Researcher: An aspartate stands out on one helix of our target, a DUF4890 domain-containing protein, among hydrophobic neighbours. The binder is a nanobody, and both chains are numbered sequentially.

Target: MKKGALLFGLMLAATTIFAQDKPKSMKVRRDSVFTVMKLSDENRQKMHDAISESSKAQKAIKDDATLTDEQKKEKVTVIRKEMSAKEKVIMTPEQAQIWKDFNISIRKPKQ

Starting nanobody: EVQLVESGGGVVQPGGSLRLSCVASRITVGRSIMAWYRQTPGNQRDWLATITSGGRLFYADSVKGRFTVSRDNAKNTVYLQMNSLRPEDTALYYCRDLSEGYWGQGTLVTVSS

Folding the sequences together gives this model.
């Protein structure tokens, strides 16, 4: 069925269908997982801030033309270790296990 | 396209039980974090229960002890066993893939005498 054939009833169903077919943004998905983790509002915000900071730092390294691929890998490893340390301060071990399960579940398989 | 199809809703008397099913396609429930939510008219969808890829179970306080989430990986299906149902459990129940964020269409549970 072509998109142009989605009129009155199909527009209502198509709105539902398209909303169901598209994954939510990563921030919304993470926020839903933080609810399962029962994070406080403060720790939820700390996680969002830490993720944003880590992502910005990793992008800066990937975009740095003065670095070799090996240097980029080494610097990204340091950033990830710092992020892991922040996670341990913010989360209980049980919360961290939920967070780990989520991050594994969204990784693309190699191959 | 990912599809989540809930079933098993219906009308039940207070104190009764129902088992909801959520059959998934184009995702593997055993590799995903799967959850159940419910929604009453005019309200946001409330999280109820989650089963992680590792098989860990988590519940909202409002349903702990009455509801049980489980899965059958061979059937690619997630279940919600609902016991000791109350009129306030009347809602549209949704299955959700928290990993990718997809929702099912919902199945209606009505608890009334």
């Amino acid at each position: 069925m072509k998109k142009g054939a989605l009129l009155f009833g199909l527009m209502l169903a198509a709105t539902t269908i398209f909303a169901q077919d598209k994954p939510k943004s990563m921030k919304v998905r993470r926020d839903s997982v933080f609810t399962v983790m029962k994070l406080s509002d403060e720790n939820r915000q700390k996680m969002h801030d830490a993720i944003s900071e880590s992502s910005k730092a990793q992008k800066a390294i990937k975009d740095d033309a003065t670095l070799t691929d090996e240097q980029k890998k080494e610097k990204v490893t340091v950033i990830r270790k710092e992020m892991s340390a922040k996670e341990k301060v913010i989360m209980t071990p049980e919360q961290a296990q939920i967070w780990k399960d989520f991050n594994i579940s969204i990784r693309k398989p190699k191959q | 396209e990912v599809q989540l199809v809930e079933s098993g809703g219906g009308v039940v008397q207070p104190g009764g039980s129902l088992r909801l099913s959520c059959v998934a396609s184009r995702i593997t429930v055993g590799r995903s974090i799967m959850a159940w939510y419910r929604q009453t008219p005019g309200n946001q969808r409330d999280w109820l229960a989650t089963i992680t890829s590792g098989g860990r179970l988590f519940y909202a306080d409002s349903v702990k002890g009455r509801f049980t989430v489980s899965r059958d990986n061979a059937k690619n299906t997630v279940y919600l066993q609902m016991n000791s149902l109350r009129p306030e459990d009347t809602a549209l129940y949704y299955c959700r893939d928290l990993s990718e964020g997809y929702w099912g269409q919902g199945t209606l549970v009505t608890v009334s005498s």

Modeller: That is target Asp101, and the site extends over two helical stretches and nearby loops. Both the structures and the verdicts on binding come from computation, not measurement.

Researcher: Take G101E with Y102H, in CDR3. Binder Gly101 grazes target Lys24 and Arg29, and Tyr102 rests on target Pro23.

Modeller: The pair is expected to hurt. The glutamate meets target Lys24 and Arg29, but the histidine finds no steady partner, the nanobody shifts, and binder Glu100 loses its salt bridge to target Arg29. Either substitution could be responsible.

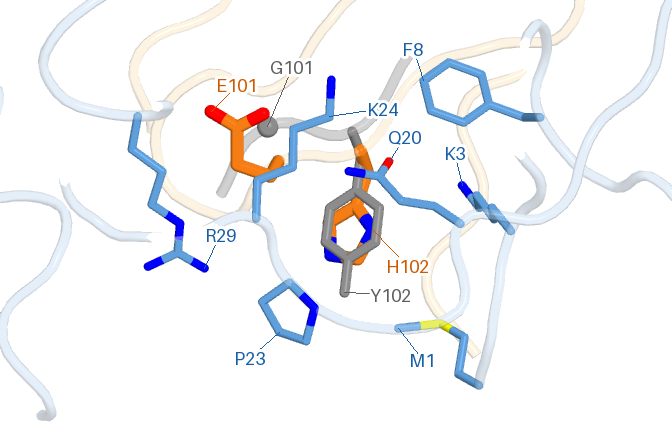
G101E and Y102H near target Pro23, Lys24 and Arg29, with old side chains gray, new ones orange and target residues blue. Here and below, any dashes link polar atoms that lie close in one sampled model; the discussion ignores those that don't recur across predictions.

Researcher: What about T52D in CDR2 with L98T, S99F and E100K in CDR3? Thr52 hydrogen-bonds to target Asp101, and Leu98 skims the helices. Ser99 bonds to target Arg29 and Ser105, while Glu100 pairs with that arginine.

Modeller: Predicted affinity is far lower, and no reliable binding arrangement emerges. Both new charges would face like charges, a plausible cause, though the four effects cannot be separated.

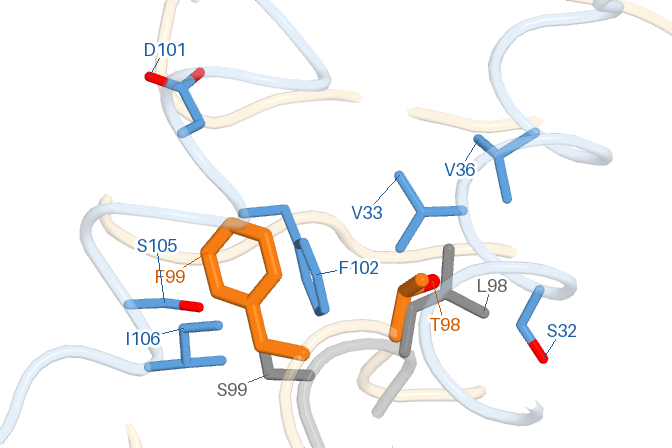
S99F and L98T with target Ser32, Phe102 and Ser105.

Researcher: And L98N alone? The leucine only brushes target Arg29, Ser32, Val36 and Phe102.

Modeller: It is predicted to destabilize the complex severely, leaving the nanobody's placement uncertain. Such light contacts hardly explain that. Perhaps a hydrophobic side chain here supports the shape of CDR3.

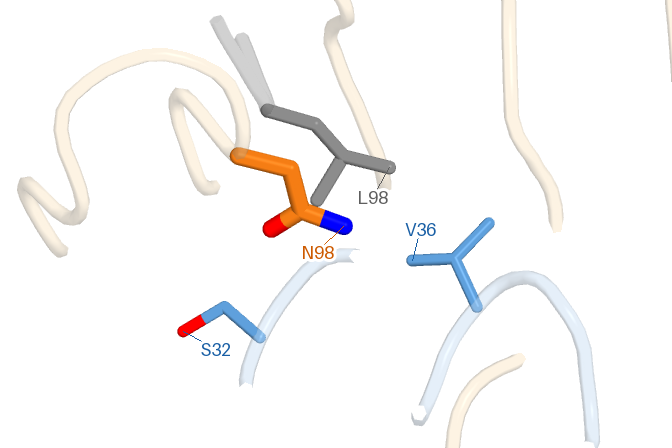
L98N beside target Ser32 and Val36.

Researcher: Y102F removes the hydroxyl from the binder ring lying against target Pro23.

Modeller: That is expected to help, and it enters the parent sequence. The ring now lies along target Gln20 through Pro23, and binder Glu100 gains a backbone hydrogen bond with target Lys24. A less polar ring may settle more easily against this stretch.

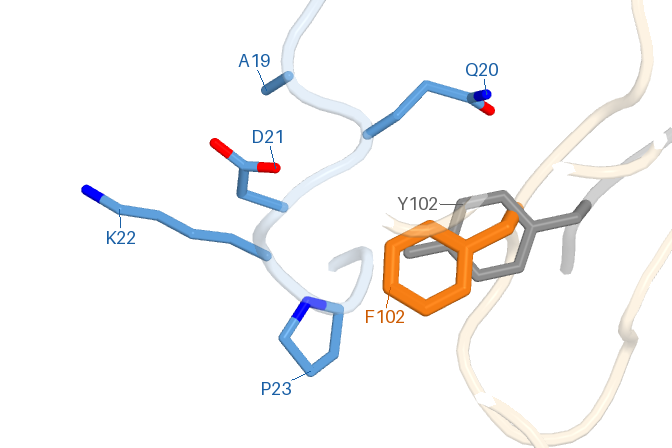
Y102F with target Gln20, Asp21, Lys22 and Pro23.

Researcher: How do F58V and E100D fare? Phe58 in CDR2 covers target Val36 and Ile98. Glu100 touches target Pro23, bonds to Lys24 and pairs with Arg29.

Modeller: Predicted affinity is higher, so both carry forward. Valine reaches the same hydrophobic pair, and aspartate keeps only the salt bridge. Binder Trp47 gains contact with target Thr35, and binder Ser53 bonds to the backbone of target Asp101. Smaller side chains may allow closer seating, but neither earns the credit alone.

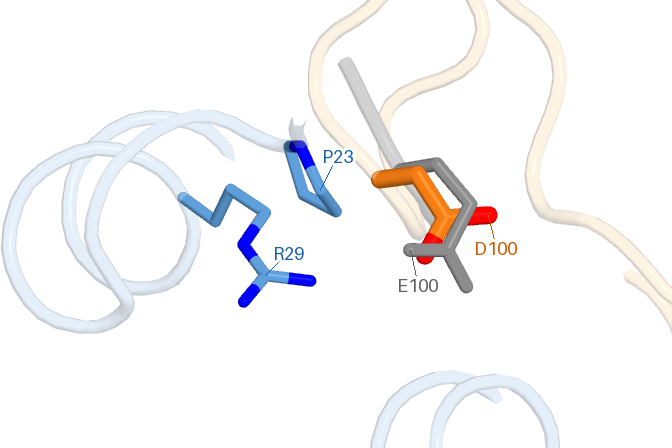
E100D with target Pro23 and Arg29.

Researcher: Consider R56Y and Y59R in CDR2, plus D100G and G101F. Arg56 touches target Gln97 and pairs with target Asp101, and Tyr59's backbone bonds to target Lys38. Binder Asp100 pairs with target Arg29, which Gly101 grazes.

Modeller: This variant is predicted to be very harmful. The Lys38 bond survives, the tyrosine meets target Ile98, and the phenylalanine meets target Lys24, Val28 and Arg29. But the nanobody moves, losing both salt bridges and hydrogen bonds from its Ser53 and Ser99, which probably outweighs the added packing.

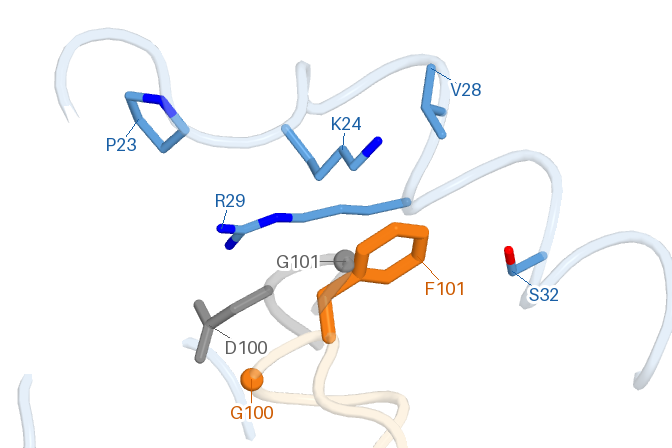
G101F and D100G near target Lys24, Val28 and Arg29.

Researcher: D100Y by itself replaces that partner of target Arg29.

Modeller: It is predicted to be harmless, with no real gain, so the parent sequence stands. Tyrosine lies against target Pro23 and bonds backbone to backbone with target Lys24, apparently making up for the salt bridge.

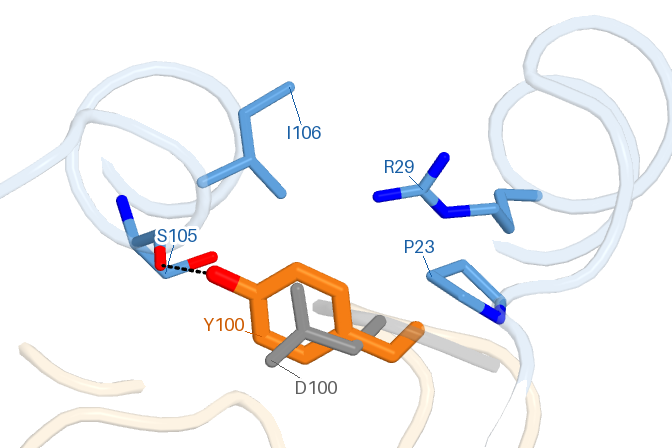
D100Y with target Pro23 and Arg29.

Researcher: Suppose we combine I33V in CDR1 with T52H, S53H and L98I. Ile33 contacts target Asp101 and Phe102, Thr52 and Ser53 both bond to that aspartate, and Leu98 skims the helices.

Modeller: Together they are expected to hurt. The nanobody binds in a different orientation, with its Val33 and Ile98 against target Ser105. Binder His52 still bonds to target Asp101, but His53 does not. Two bulky rings may fit poorly where small side chains sat.

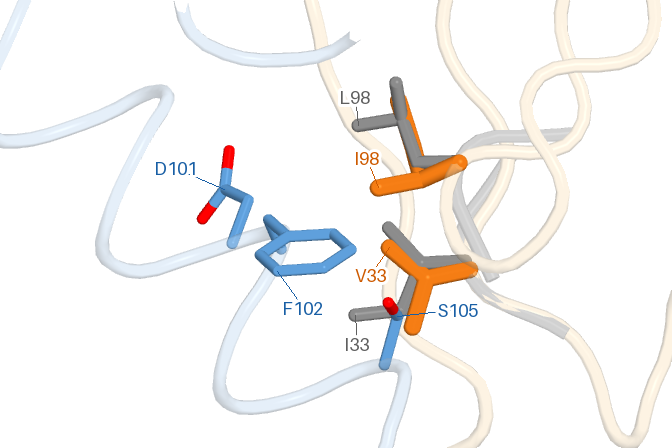
I33V and L98I near target Asp101, Phe102 and Ser105, with the old binder laid onto the new pose.

Researcher: What does T52H do alone, replacing the threonine bonded to target Asp101?

Modeller: Predicted affinity is much lower. Histidine keeps the bond and reaches target Ile98, yet the binder shifts and its Ser53 loses hold of the aspartate's backbone. Size seems to matter here as well as hydrogen bonding.

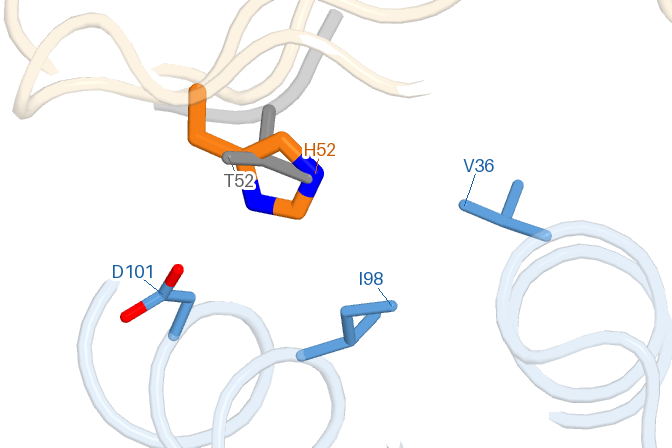
T52H with target Ile98 and Asp101.

Researcher: T50I changes a CDR2 residue that sits against target Val36.

Modeller: It is expected to make little difference and is not kept. Isoleucine still meets that valine. The binder's N-terminus gains contacts with target Ala19 and Gln20, while its Ile33, Trp47 and Val58 each lose one, so the effects may cancel.

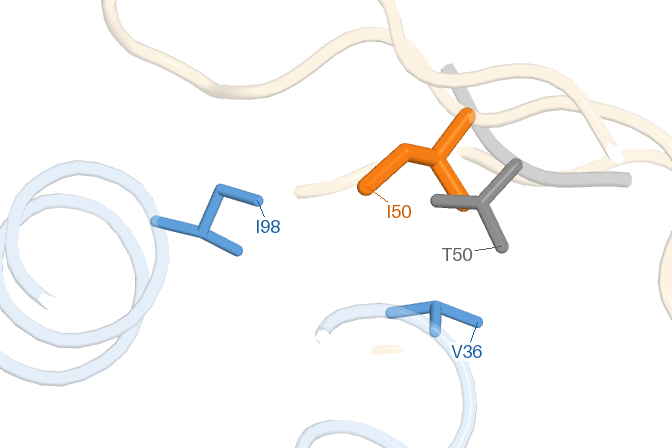
T50I with target Val36 and Ile98.

Researcher: Now take S53G, L98I, S99T and F102E. Ser53 bonds to the backbone of target Asp101, Leu98 brushes target Ser32, and Ser99 bonds to target Arg29 and Ser105. Binder Phe102 lies along target Lys22 and Pro23.

Modeller: The set is predicted to stabilize the complex, and all four join the parent sequence. The binder shifts and glycine gives up its contact, but isoleucine settles against target Ser32. Threonine keeps both hydrogen bonds while nestling against target Ser105 and Ile106, and glutamate forms a salt bridge with target Lys24. Snugger packing and matched charge are plausible contributors, neither isolated here.

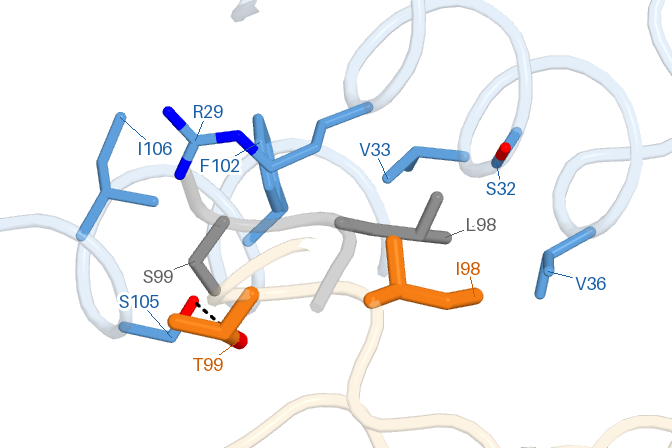
S99T and L98I with target Arg29, Ser32, Ser105 and Ile106.

Researcher: What of T50Q with D100E? Thr50 contacts target Val36, and binder Asp100 now only grazes target Lys24 and Arg29.

Modeller: They are expected to hurt badly, and no dependable complex is modelled. Since earlier designs accommodate glutamate at 100, I suspect the long, polar glutamine beside a hydrophobic valine.

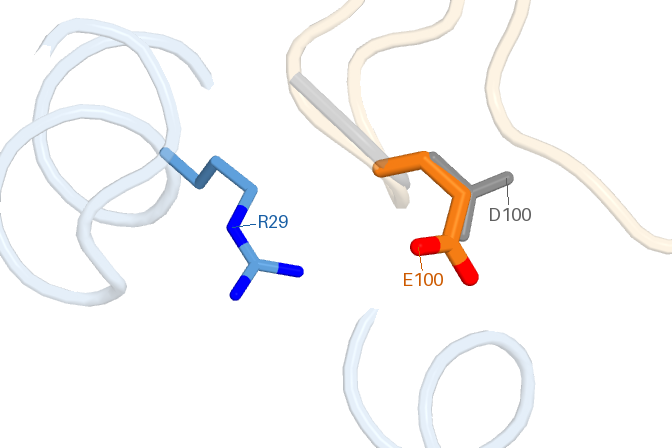
D100E near target Arg29, with the variant laid onto the earlier design's pose.

Researcher: T99D puts a charge where threonine bonds to target Arg29 and Ser105 and touches Ile106.

Modeller: Predicted affinity falls sharply. Aspartate forms a salt bridge with target Arg29, but both original hydrogen bonds go, and as the binder shifts, its Glu102 releases target Lys24. A small, neutral hydroxyl side chain appears to suit this spot better.

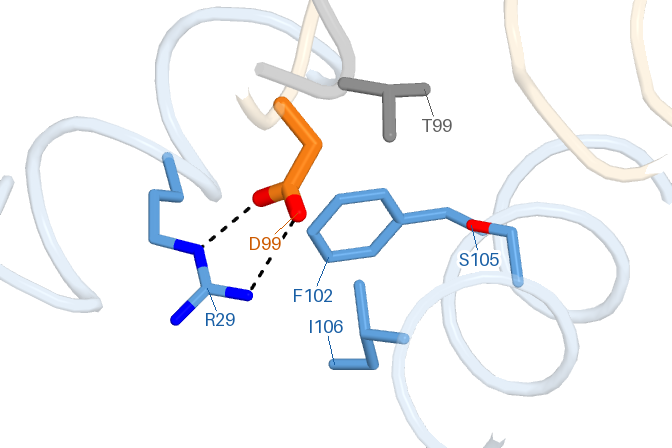
T99D with target Arg29, Ser105 and Ile106.

Researcher: Another variant has G54D and Y59W in CDR2, with D100G and G101K. Gly54 grazes target Asp101, Tyr59's backbone bonds to target Lys38, and binder Asp100 and Gly101 brush target Lys24 and Arg29.

Modeller: It is predicted to be strongly harmful, with no trustworthy docking position. An acid near the target's aspartate and a lysine near its basic residues could both cause repulsion.

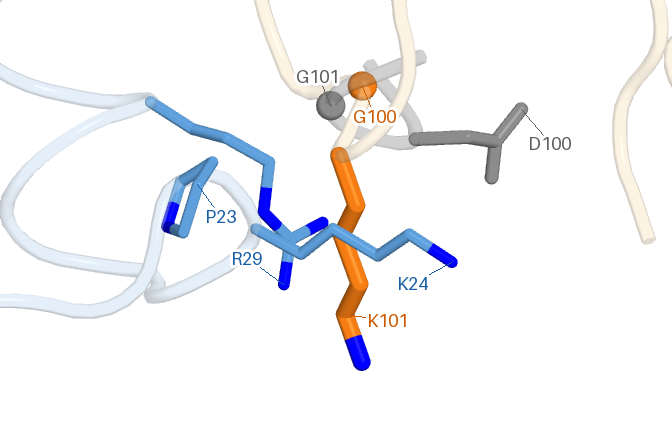
G101K and D100G near target Lys24 and Arg29, with the variant laid onto the earlier design's pose.

Researcher: And I33F with T99S? Ile33 contacts target Asp101 and Phe102, while Thr99 holds target Arg29, Ser105 and Ile106.

Modeller: Predicted affinity is essentially unchanged, so the parent sequence stays. With some repositioning, the ring also reaches target Val33, Val36 and Ile98. Serine keeps both hydrogen bonds but loses target Ile106, possibly offsetting that gain.

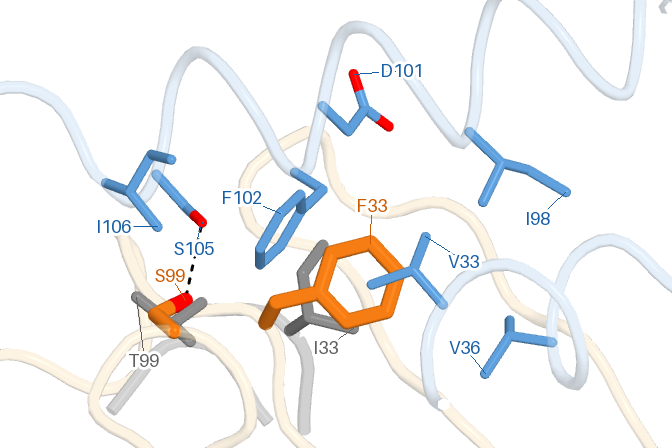
I33F and T99S with target Val33, Val36, Phe102 and Ser105.

Researcher: R56G removes the side chain that touches target Gln97 and pairs with target Asp101.

Modeller: That is predicted to destabilize the complex greatly. Binder Gly54 gains a backbone bond to the aspartate, but the salt bridge is gone, and the displaced nanobody loses contacts with target Ser32, Thr35 and Val36. The arginine probably anchors the whole arrangement.

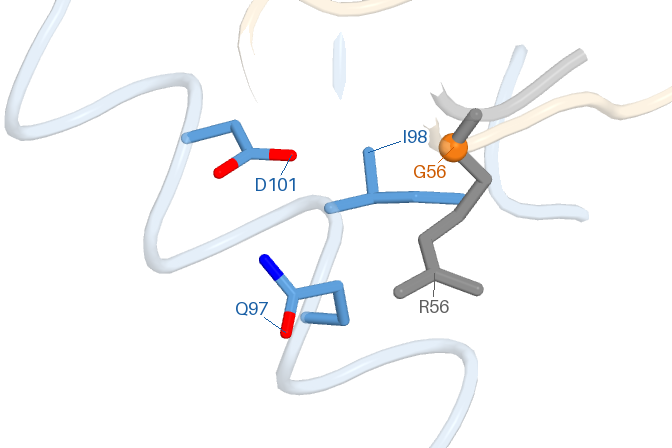
R56G with target Gln97, Ile98 and Asp101.

Researcher: What about R31L in CDR1 and R96Y in CDR3? Arg31 leans on target Pro109, and Arg96 bonds to target Ser32.

Modeller: The pair is predicted to be harmless but no improvement, and is left out. Both replacements make only glancing contact, suggesting these two arginines contribute little.

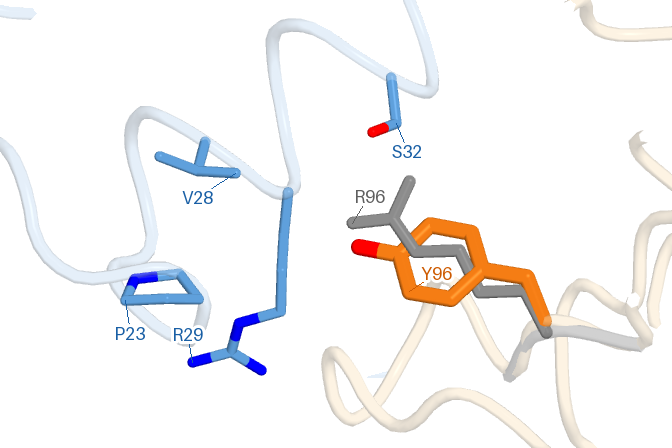
R96Y with target Arg29 and Ser32.

Researcher: Consider I33L, T50S, R56I and G101R. Ile33 contacts target Asp101 and Phe102, Thr50 meets target Val36, Arg56 pairs with target Asp101, and Gly101 grazes target Pro23, Lys24 and Arg29.

Modeller: Predicted affinity is lower. Leucine meets target Val33 and Phe102, serine keeps Val36, isoleucine touches Gln97 and Ile98, and arginine reaches Asp21, Lys22 and Val28. However, the binder shifts, losing the salt bridge to target Asp101 and hydrogen bonds to target Ser32 and Ser105. Those losses are a likely cause.

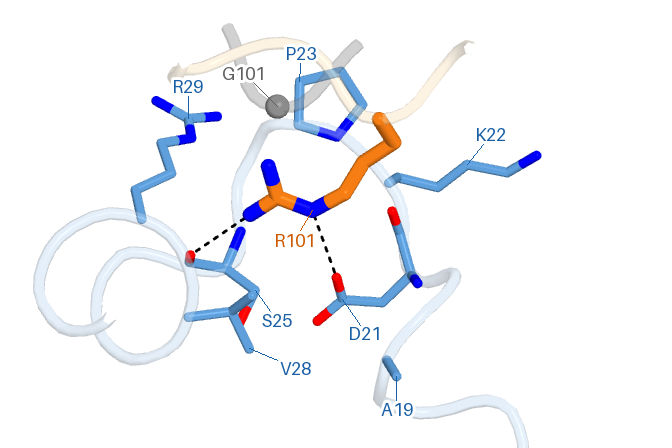
G101R with target Asp21, Lys22 and Val28.

Researcher: Which design comes out best overall?

Modeller: The one carrying S53G, F58V, L98I, S99T, E100D and Y102E, the last by way of phenylalanine. Its predicted affinity is far higher than the starting design's, and its interface is modelled with confidence.

Final nanobody: EVQLVESGGGVVQPGGSLRLSCVASRITVGRSIMAWYRQTPGNQRDWLATITGGGRLVYADSVKGRFTVSRDNAKNTVYLQMNSLRPEDTALYYCRDITDGEWGQGTLVTVSS

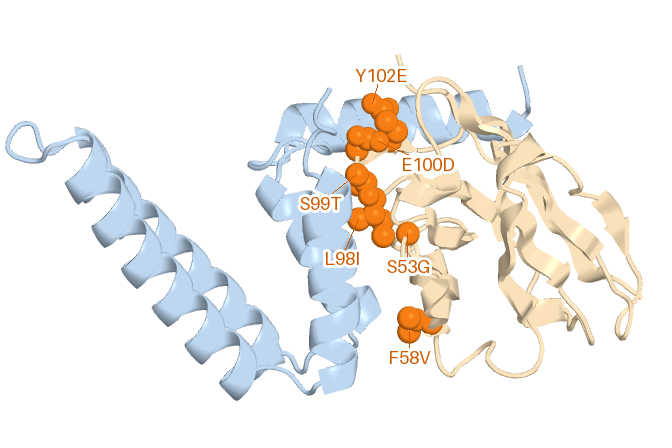
The final complex, with the target pale blue, the binder pale orange and side chains that differ from the start as orange spheres.

Researcher: So what does this target want from a binder?

Modeller: The predictions favor meeting target Asp101 with a compact hydrogen-bonding threonine at binder position 52 and an arginine at 56. The hydrophobic surface around target Val36, Ile98 and Phe102 suits nonpolar residues at binder 33, 47 and 58, with threonine or isoleucine at 50. Target Lys38 is held by the binder's Tyr59 backbone and Asp61.

In CDR3, they favor leucine or isoleucine at 98 and threonine or serine at 99, bonding to target Arg29 and Ser105. Position 100 accepts an acid or tyrosine, while 102 can offer phenylalanine to target Pro23 or glutamate to target Lys24. Glycine is the safest choice at 101, although it is only ever replaced alongside other substitutions. The predictions argue against histidine at 52, removing the arginine at 56, a polar residue at 98 and an acid at 99, even when a new contact comes with the change.